# A nanobody against a Streptomyces SseB N-terminal domain-containing protein

Target sequence: MEQPRTALAERIAERRAGVGDPRALVGEMRRSVLLVPSVDGRLWSAHAGGVRWICAFTHEAALARFAEQRGMSERPLDYAALLGARIVDEIVPGLGEPAGLAVDIADEDGSMFFPPVAGIVPDEAAVDTGTTTGGGRGRGR

Starting nanobody (VHH) sequence: QVQLVESGGGLVQAGGSLRLSCAASGFTLSVGNAAWYRQAPGKEREWVAAIFLLSGITKYADSVKGRFTISRDNAKNTVYLQMNSLKPEDTAVYYCYVFRERSYWGQGTQVTVSA

Folding the sequences together gives this model.
Amino acid sequence: MEQPRTALAERIAERRAGVGDPRALVGEMRRSVLLVPSVDGRLWSAHAGGVRWICAFTHEAALARFAEQRGMSERPLDYAALLGARIVDEIVPGLGEPAGLAVDIADEDGSMFFPPVAGIVPDEAAVDTGTTTGGGRGRGR
Amino acid sequence: QVQLVESGGGLVQAGGSLRLSCAASGFTLSVGNAAWYRQAPGKEREWVAAIFLLSGITKYADSVKGRFTISRDNAKNTVYLQMNSLKPEDTAVYYCYVFRERSYWGQGTQVTVSA
Repeated sequence: MEQPRTALAERIAERRAGVGDPRALVGEMRRSVLLVPSVDGRLWSAHAGGVRWICAFTHEAALARFAEQRGMSERPLDYAALLGARIVDEIVPGLGEPAGLAVDIADEDGSMFFPPVAGIVPDEAAVDTGTTTGGGRGRGR
Repeated sequence: QVQLVESGGGLVQAGGSLRLSCAASGFTLSVGNAAWYRQAPGKEREWVAAIFLLSGITKYADSVKGRFTISRDNAKNTVYLQMNSLKPEDTAVYYCYVFRERSYWGQGTQVTVSA
């Protein structure tokens, strides 16, 4: 059975199908409330490709599928409900390493990665601005 | 102040039923994970049942499946645990748990099941 899609999940599906505007996708992510697993009082993340990925979910069933895939389904995972903009603007820069946002990673055809690049994260946290650790290239910077 | 207050515990004969309530104040039970845990004397606290507050998805520990039902009433800001077919091994202090931005615990309510 297919569960109701959020607006973000719809924009993700469009982009994966080769349509839609990338800026609109980032805008939708920023205004979406996302569910981030919390384990031992810490937001769950994983490292891949030199990036620390904050793993977030568009809805509770997507989080539940992730928990099952990782053998963490004995009981429902705790999660924090966080605005996407808060994750990329506040949490990611505070991690002290290149970090991005991965959405719905247990859904093979519905996942999306928002890497630490200009236009997604603040310039001081972006890896493509010519600075190394949040030092500022203006935005202009 | 955020508080979780359990009620509905007591003494009951084996095979009987009880309904536990967990009333929340200081925030609305609309998003997050709510659960019941229990701790028997001399044992570690164990998870019993949980509900995702947005979707209503529920899960149960194997030892209580088919006998216990977790539910919520958003209008009353309350989570329930309906306990049927009670056994002496269900004797424990039952704790309400809610996770939102951090974990919140109630003070517990005693359930005693006599043979």

The target was an SseB protein N-terminal domain-containing protein from Streptomyces, and the sequence may represent just one domain. The site centred on a target loop running from Glu74 through Arg75, Pro76 and Leu77 to Asp78, followed by Tyr79 on a strand. Beside it, a target helix presented Glu60, Ala61 and Leu63. The nanobody met this mixture of charged and nonpolar groups with its three complementarity-determining regions (CDRs) and with framework residues Tyr37 and Trp47.

All structures and effects on binding were computed, not measured, and each verdict reflects how a structure prediction model rated the interface. Numbering is sequential along each chain and follows no antibody scheme. Residues belong to the nanobody unless assigned to the target. Each variant was built on the running best, initially the starting design, and compared with it.

## 1. Val31Thr, Asn33Asp and Gly56Ser

In CDR1, Val31 rested against target Tyr79, while Asn33 hydrogen-bonded to target Asp78 and the backbone of target Pro76. Gly56 in CDR2 only grazed target Glu60. The variant was predicted to bind much more weakly and had no reliable pose. Repulsion between Asp33 and target Asp78 is a plausible cause, although the changes were not tested separately.

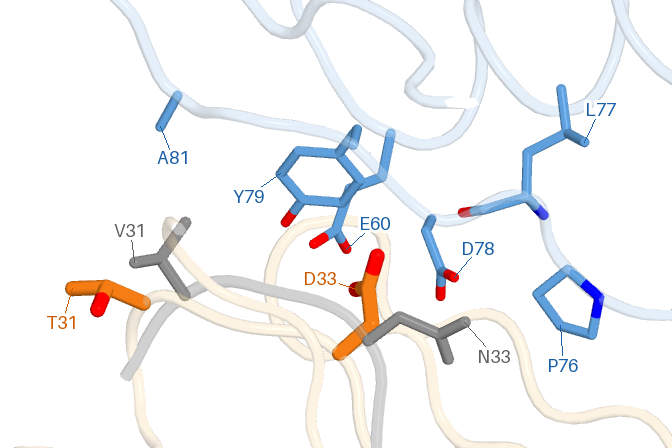
Asn33Asp and Val31Thr laid onto the earlier pose near target Pro76, Asp78 and Tyr79, with old side chains gray, new ones orange and target residues blue. Each close-up shows one of several predicted models, with close polar atoms joined by dashes; a bond that most other predictions lack is treated as absent in the text.

## 2. Asn33Ser, Tyr97Glu and Phe99His

The original residues converged on target Asp78: Asn33 and CDR3's Tyr97 hydrogen-bonded to it, and Phe99 lay against it and target Ser38 and Tyr79. Together, the changes were predicted to destabilize the complex severely. The new contacts were uncertain, but shortening one donor and replacing another with an acid may have left the target's carboxylate poorly partnered.

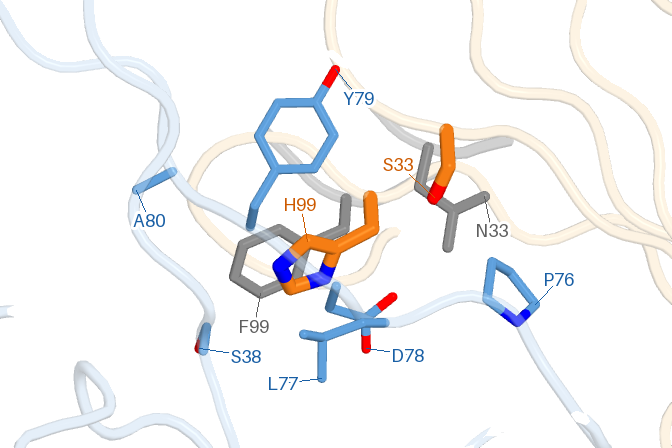
Phe99His and Asn33Ser with target Ser38, Pro76, Asp78 and Tyr79.

## 3. Ala50Leu

Ala50 in CDR2 placed its methyl group against target Pro76. Leucine was predicted to diminish binding sharply, and the nanobody could not be placed with confidence. With the neighbours it had in this design, the larger side chain may have been hard to accommodate.

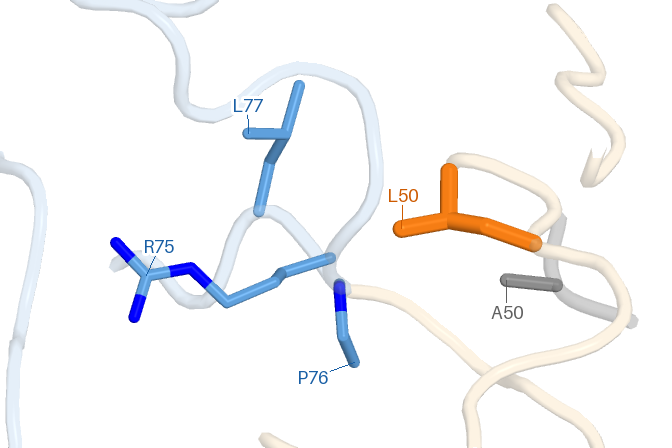
Ala50Leu beside target Arg75, Pro76 and Leu77.

## 4. Ser55His

Ser55 in CDR2 sat against target Glu60, hydrogen-bonding through both its backbone and its hydroxyl. The change was predicted to be strongly deleterious, and no dependable pose emerged. A small hydroxyl can share a carboxylate with the adjoining backbone, an arrangement that a bulky imidazole probably could not reproduce.

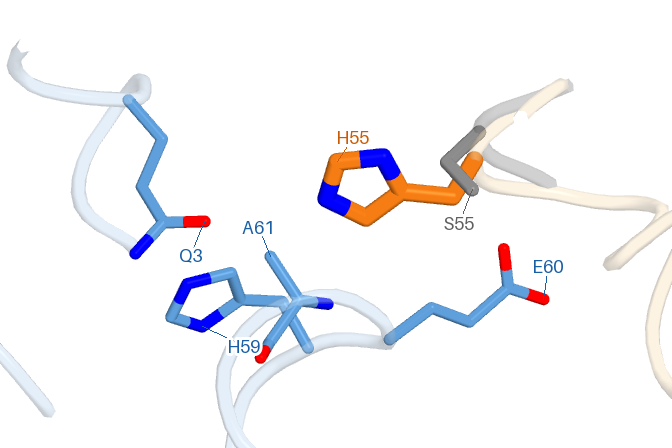
Ser55His laid onto the earlier pose near target Gln3, His59, Glu60 and Ala61.

## 5. Gly32Phe

Gly32 in CDR1 made a backbone hydrogen bond to target Tyr79. Predicted binding was far weaker with phenylalanine, and the complex was poorly defined. The close approach may depend on having no side chain, or on backbone angles that glycine adopts most easily.

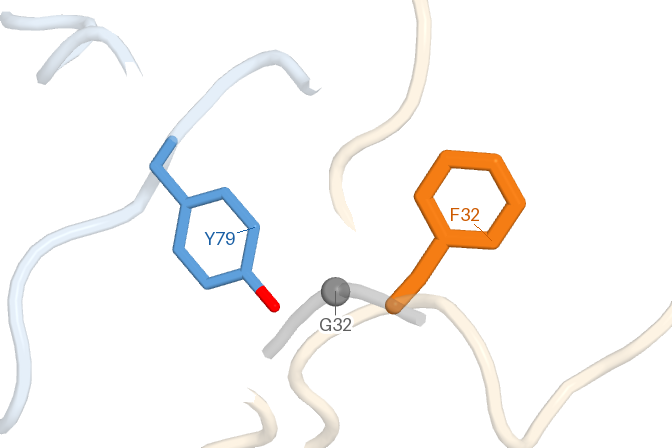
Gly32Phe laid onto the earlier pose beside target Tyr79.

## 6. Ile57Thr

Ile57 in CDR2 made a nonpolar contact with Ala61 on the target helix. Threonine was predicted to destabilize the complex greatly, leaving no trustworthy pose. Both residues branch at the beta carbon, so the added polarity may have been the difficulty, though so modest a contact hardly explains the size of the effect.

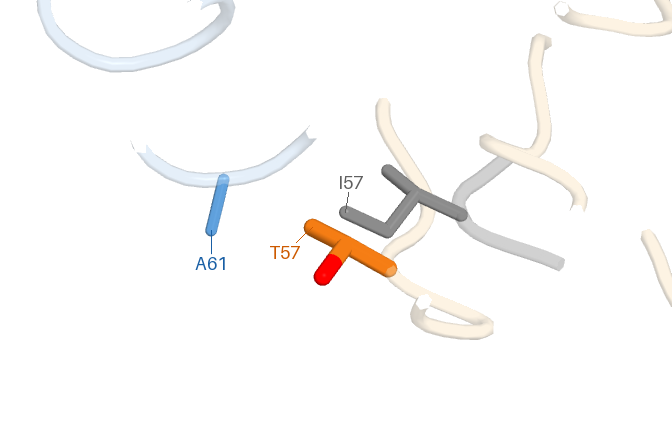
Ile57Thr beside target Ala61.

## 7. Leu54Met

Leu54 in CDR2 leaned on target Glu60 and gave it a backbone hydrogen bond. The variant was predicted to bind more tightly and became the running best. Met54 kept the same interactions, so the contacts alone did not explain the gain. Its flexible, unbranched chain may have fitted the surface more comfortably.

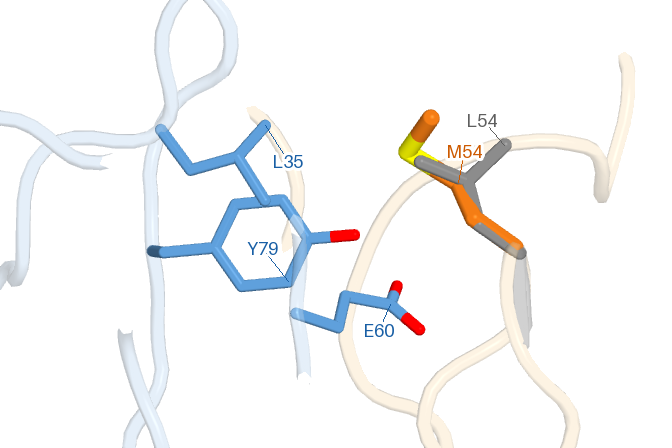
Leu54Met with target Leu35, Glu60 and Tyr79.

## 8. Gly32Glu

This change put an acid in place of the glycine whose backbone bonded to target Tyr79. It was predicted to diminish binding greatly, and the pose was uncertain. Since an aromatic and an acidic residue fared alike, loss of glycine's compactness or conformational freedom is a likelier explanation than charge alone.

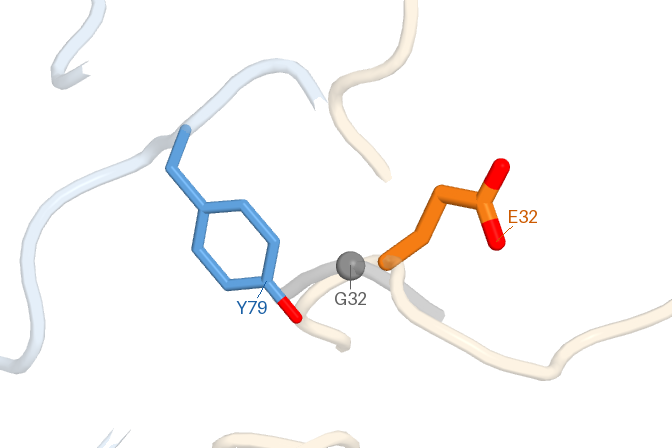
Gly32Glu laid onto the earlier pose beside target Tyr79.

## 9. Phe52Tyr, Lys59Tyr and Arg100Glu

Phe52 in CDR2 spanned the site, touching target Glu60, Leu63, Pro76 and Tyr79. Lys59, also in CDR2, lay along target Arg75 and Pro76 and bonded to the backbone of target Ser73. Arg100 in CDR3 merely brushed target Tyr79 and Ala80. The combination was predicted to boost binding, and all three changes were carried forward.

Tyr52 preserved the ring's contacts and added a hydrogen bond to the backbone of target Leu77. Tyr59 gave up the lysine's bond but covered target Glu74, Arg75 and Pro76, while Glu100 had no lasting contact. Asn33 gained contact with target Pro76 and a bond to the target Leu77 backbone, and Tyr97 stopped packing against target Asp78. Better pairing with the target loop's backbone may have helped, but no single change can be credited.

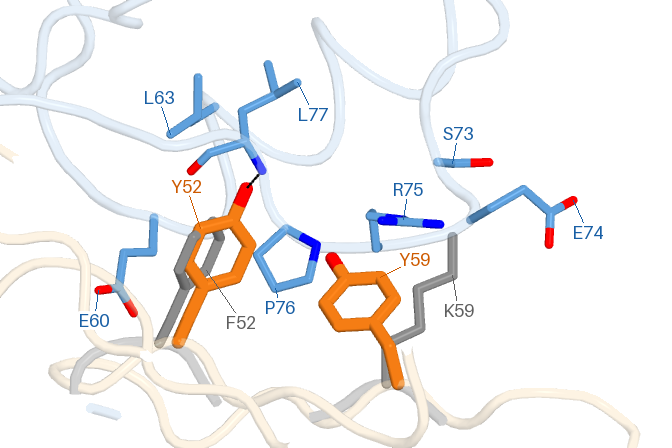
Phe52Tyr and Lys59Tyr with target Glu60, Leu63 and Ser73 through Leu77.

## 10. Phe99His

Phe99 in CDR3 contacted target Ser38, Asp78 and Tyr79. Histidine was predicted to be roughly neutral, and the running best kept phenylalanine. His99 touched only target Asp78, suggesting that the other contacts were dispensable or that a polar ring beside the acid compensated. This also hints that the accompanying changes caused the loss in variant 2, although the background differed.

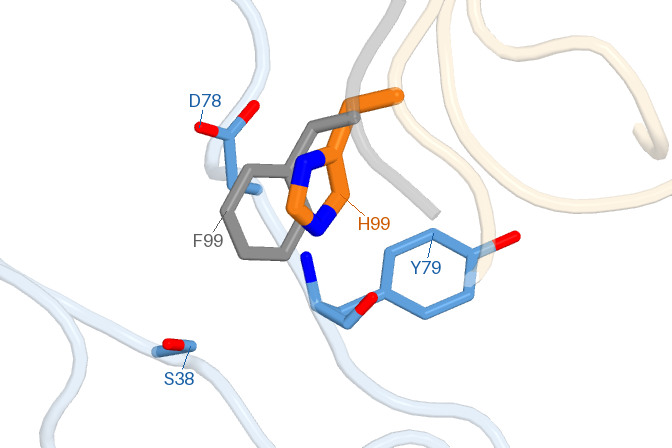
Phe99His with target Ser38, Asp78 and Tyr79.

## 11. Tyr52Arg, Met54Thr and Ser55Gly

All three CDR2 residues touched target Glu60, with Met54 and Ser55 supplying hydrogen bonds and Tyr52 reaching across to the target loop. The variant was predicted to bind far more weakly. Arg52 formed a salt bridge with target Glu60 and Thr54 hydrogen-bonded to it, but Gly55 made no steady contact and the tyrosine's other interactions vanished. Asn33 also lost its bond to target Asp78. The charge pair apparently could not replace the wider network.

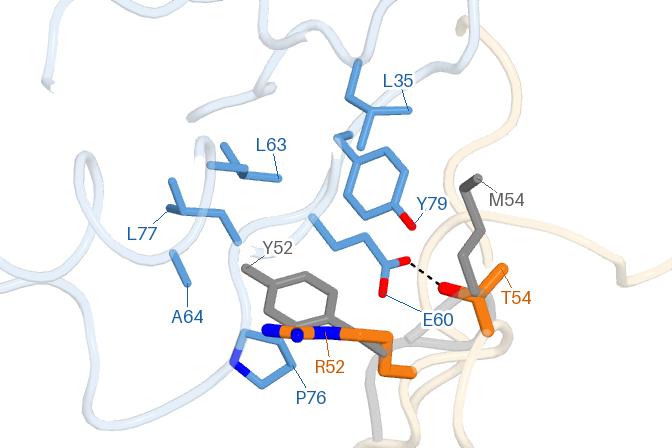
Tyr52Arg and Met54Thr with target Leu35, Glu60, Leu63, Pro76 and Tyr79.

## 12. Ile57Val

Ile57, still resting on target Ala61, was shortened by one carbon. Predicted binding was essentially unchanged, and isoleucine was retained. Val57 had no persistent target contact, while Tyr97 regained its packing against target Asp78. The contact with target Ala61 thus seemed dispensable here, pointing tentatively to polarity as threonine's earlier problem.

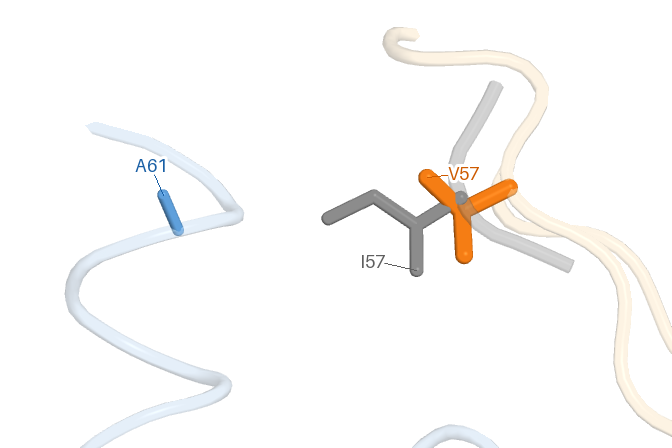
Ile57Val beside target Ala61.

## 13. Asn33Phe, Leu53Val and Glu101Ala

Asn33 touched target Pro76 and hydrogen-bonded to target Asp78 and the target Leu77 backbone. Leu53 in CDR2 only skimmed target Glu60, as CDR3's Glu101 did target Tyr79 and Ala81. The set was predicted to be highly deleterious and yielded no credible pose. Asn33Phe is the natural suspect, since a large ring replaced a compact hydrogen-bonding amide, but its effect was not isolated.

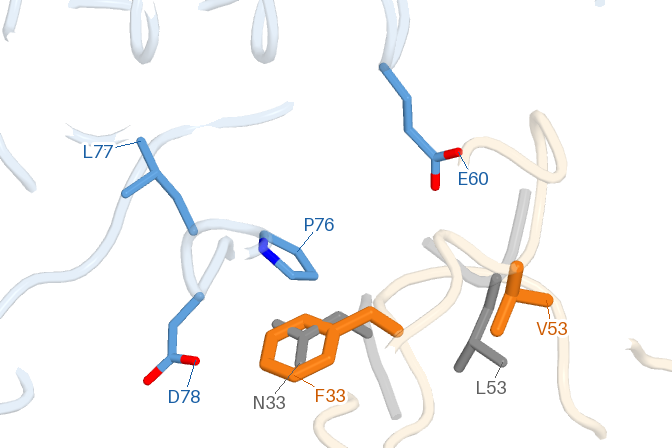
Asn33Phe and Leu53Val with target Glu60, Pro76, Leu77 and Asp78.

## 14. Tyr52Arg

Here arginine was introduced alone, replacing the ring that lay among target Glu60, Leu63, Pro76 and Tyr79. The change was predicted to destabilize the complex markedly. Arg52 kept most contacts, including the bond to the target Leu77 backbone, but lost target Leu63 and formed no salt bridge. Met54 and Ser55 lost their backbone bonds to target Glu60, despite new CDR3 contacts elsewhere. The ring may therefore help to seat CDR2 against the target helix.

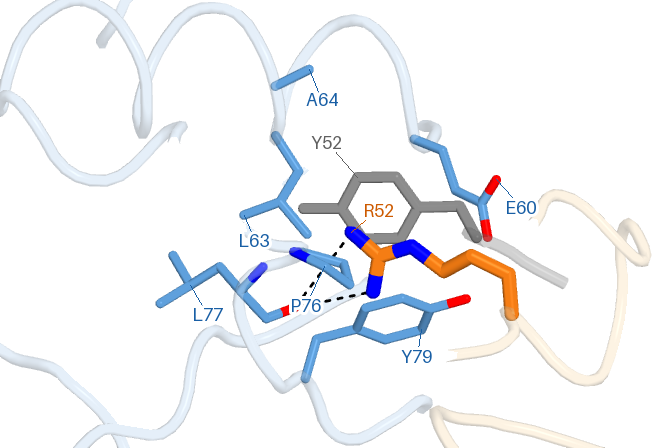
Tyr52Arg with target Glu60, Leu63, Pro76, Leu77 and Tyr79.

## 15. Ala50Leu

Ala50 still touched target Pro76, now in a design carrying Tyr52, Met54, Tyr59 and Glu100. Leucine was predicted to stabilize the complex and joined the running best.

Leu50 stayed against target Pro76, Trp47 gained contacts with target Glu74 and Pro76, and Val31 settled against target Tyr79. In exchange, Asn33 lost its interactions with target Pro76 and Leu77, and Tyr59 lost target Glu74. The same change had been strongly unfavourable in variant 3. The intervening changes may have reshaped or steadied the interface enough to make the extra bulk useful, though which of them mattered is unknown.

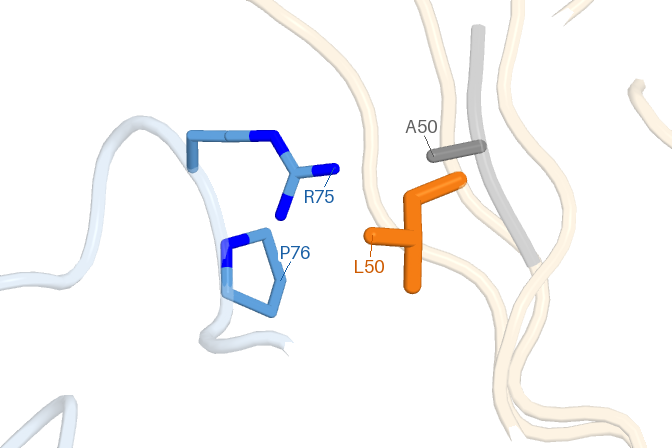
Ala50Leu beside target Arg75 and Pro76.

## 16. Tyr52Leu

Tyr52 continued to bridge the target's helix and loop while bonding to the backbone of target Leu77. With leucine, the nanobody was predicted to bind much more weakly. Leu52 touched target Glu60 and Leu77 but lost the hydrogen bond and the contacts with target Leu63, Pro76 and Tyr79. Framework Tyr37 and Trp47 also released target Arg75. Hydrophobicity alone appeared insufficient without the ring's reach and flat shape.

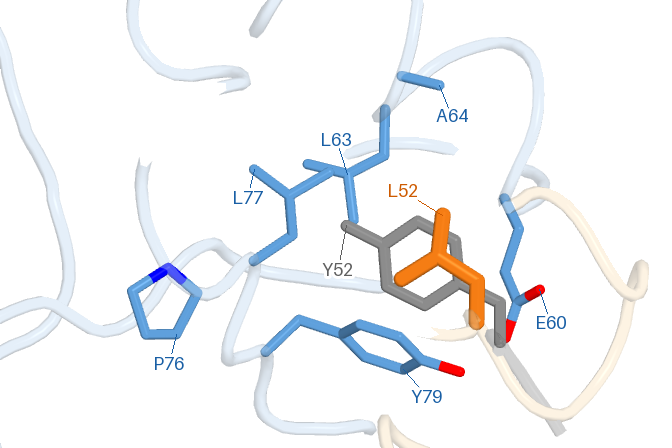
Tyr52Leu with target Glu60, Leu63, Pro76, Leu77 and Tyr79.

## 17. Met54His

Met54 lay against target Glu60 and bonded to it through the backbone. Histidine was predicted to diminish binding severely and was not kept. His54 made no stable contact with the target. A rigid, polar ring probably fitted poorly where leucine and methionine had been accommodated, displacing the backbone donor as well.

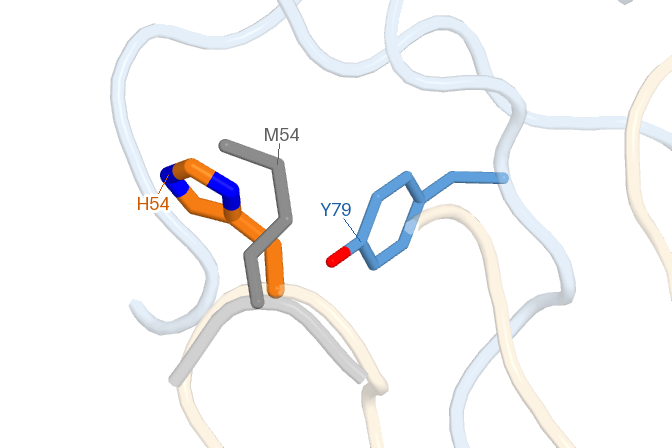
Met54His near target Tyr79, with the earlier binder laid onto the new pose.

## The final design and what the target favours

The best design was variant 15, which carried Ala50Leu, Phe52Tyr, Leu54Met, Lys59Tyr and Arg100Glu. It was predicted to bind far more tightly than the starting nanobody, with moderate confidence in the modelled interface.

Final sequence: QVQLVESGGGLVQAGGSLRLSCAASGFTLSVGNAAWYRQAPGKEREWVALIYLMSGITYYADSVKGRFTISRDNAKNTVYLQMNSLKPEDTAVYYCYVFEERSYWGQGTQVTVSA

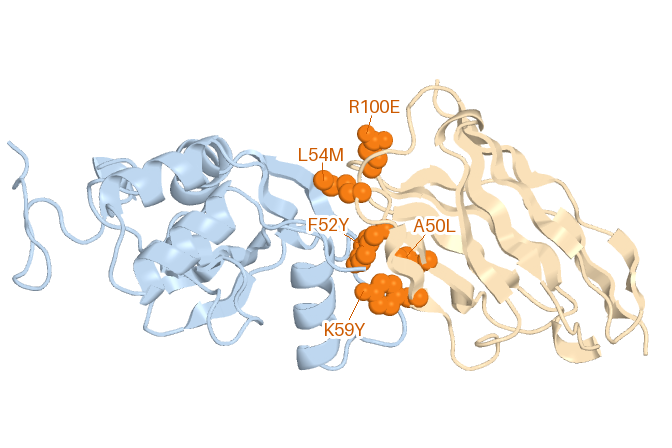
The final complex, with the target pale blue, the binder pale orange and side chains that differ from the start shown as orange spheres.

The predictions favour a CDR2 that joins the target's helix to its loop. Position 52 wants an aromatic ring, with tyrosine able to bond to the target Leu77 backbone. Target Glu60 is best met by backbone and hydroxyl donors, supplied by a flexible, nonpolar Met54 and a small Ser55. Trp47, Leu50 and Tyr59 cover target Pro76, although leucine was favoured only after the other changes were in place.

Along the rest of the site, the predictions favour Gly32 against target Tyr79, the neutral donors Asn33 and Tyr97 around target Asp78, and Tyr37 beside target Arg75. The evidence for positions 33 and 97 comes from combined changes, and position 37 was never varied. Valine at 57 and histidine at 99 appear tolerable. The changes to avoid, as modelled, are large side chains at 32, arginine or leucine at 52, histidine at 54 or 55, threonine at 57, and probably any acid facing target Asp78.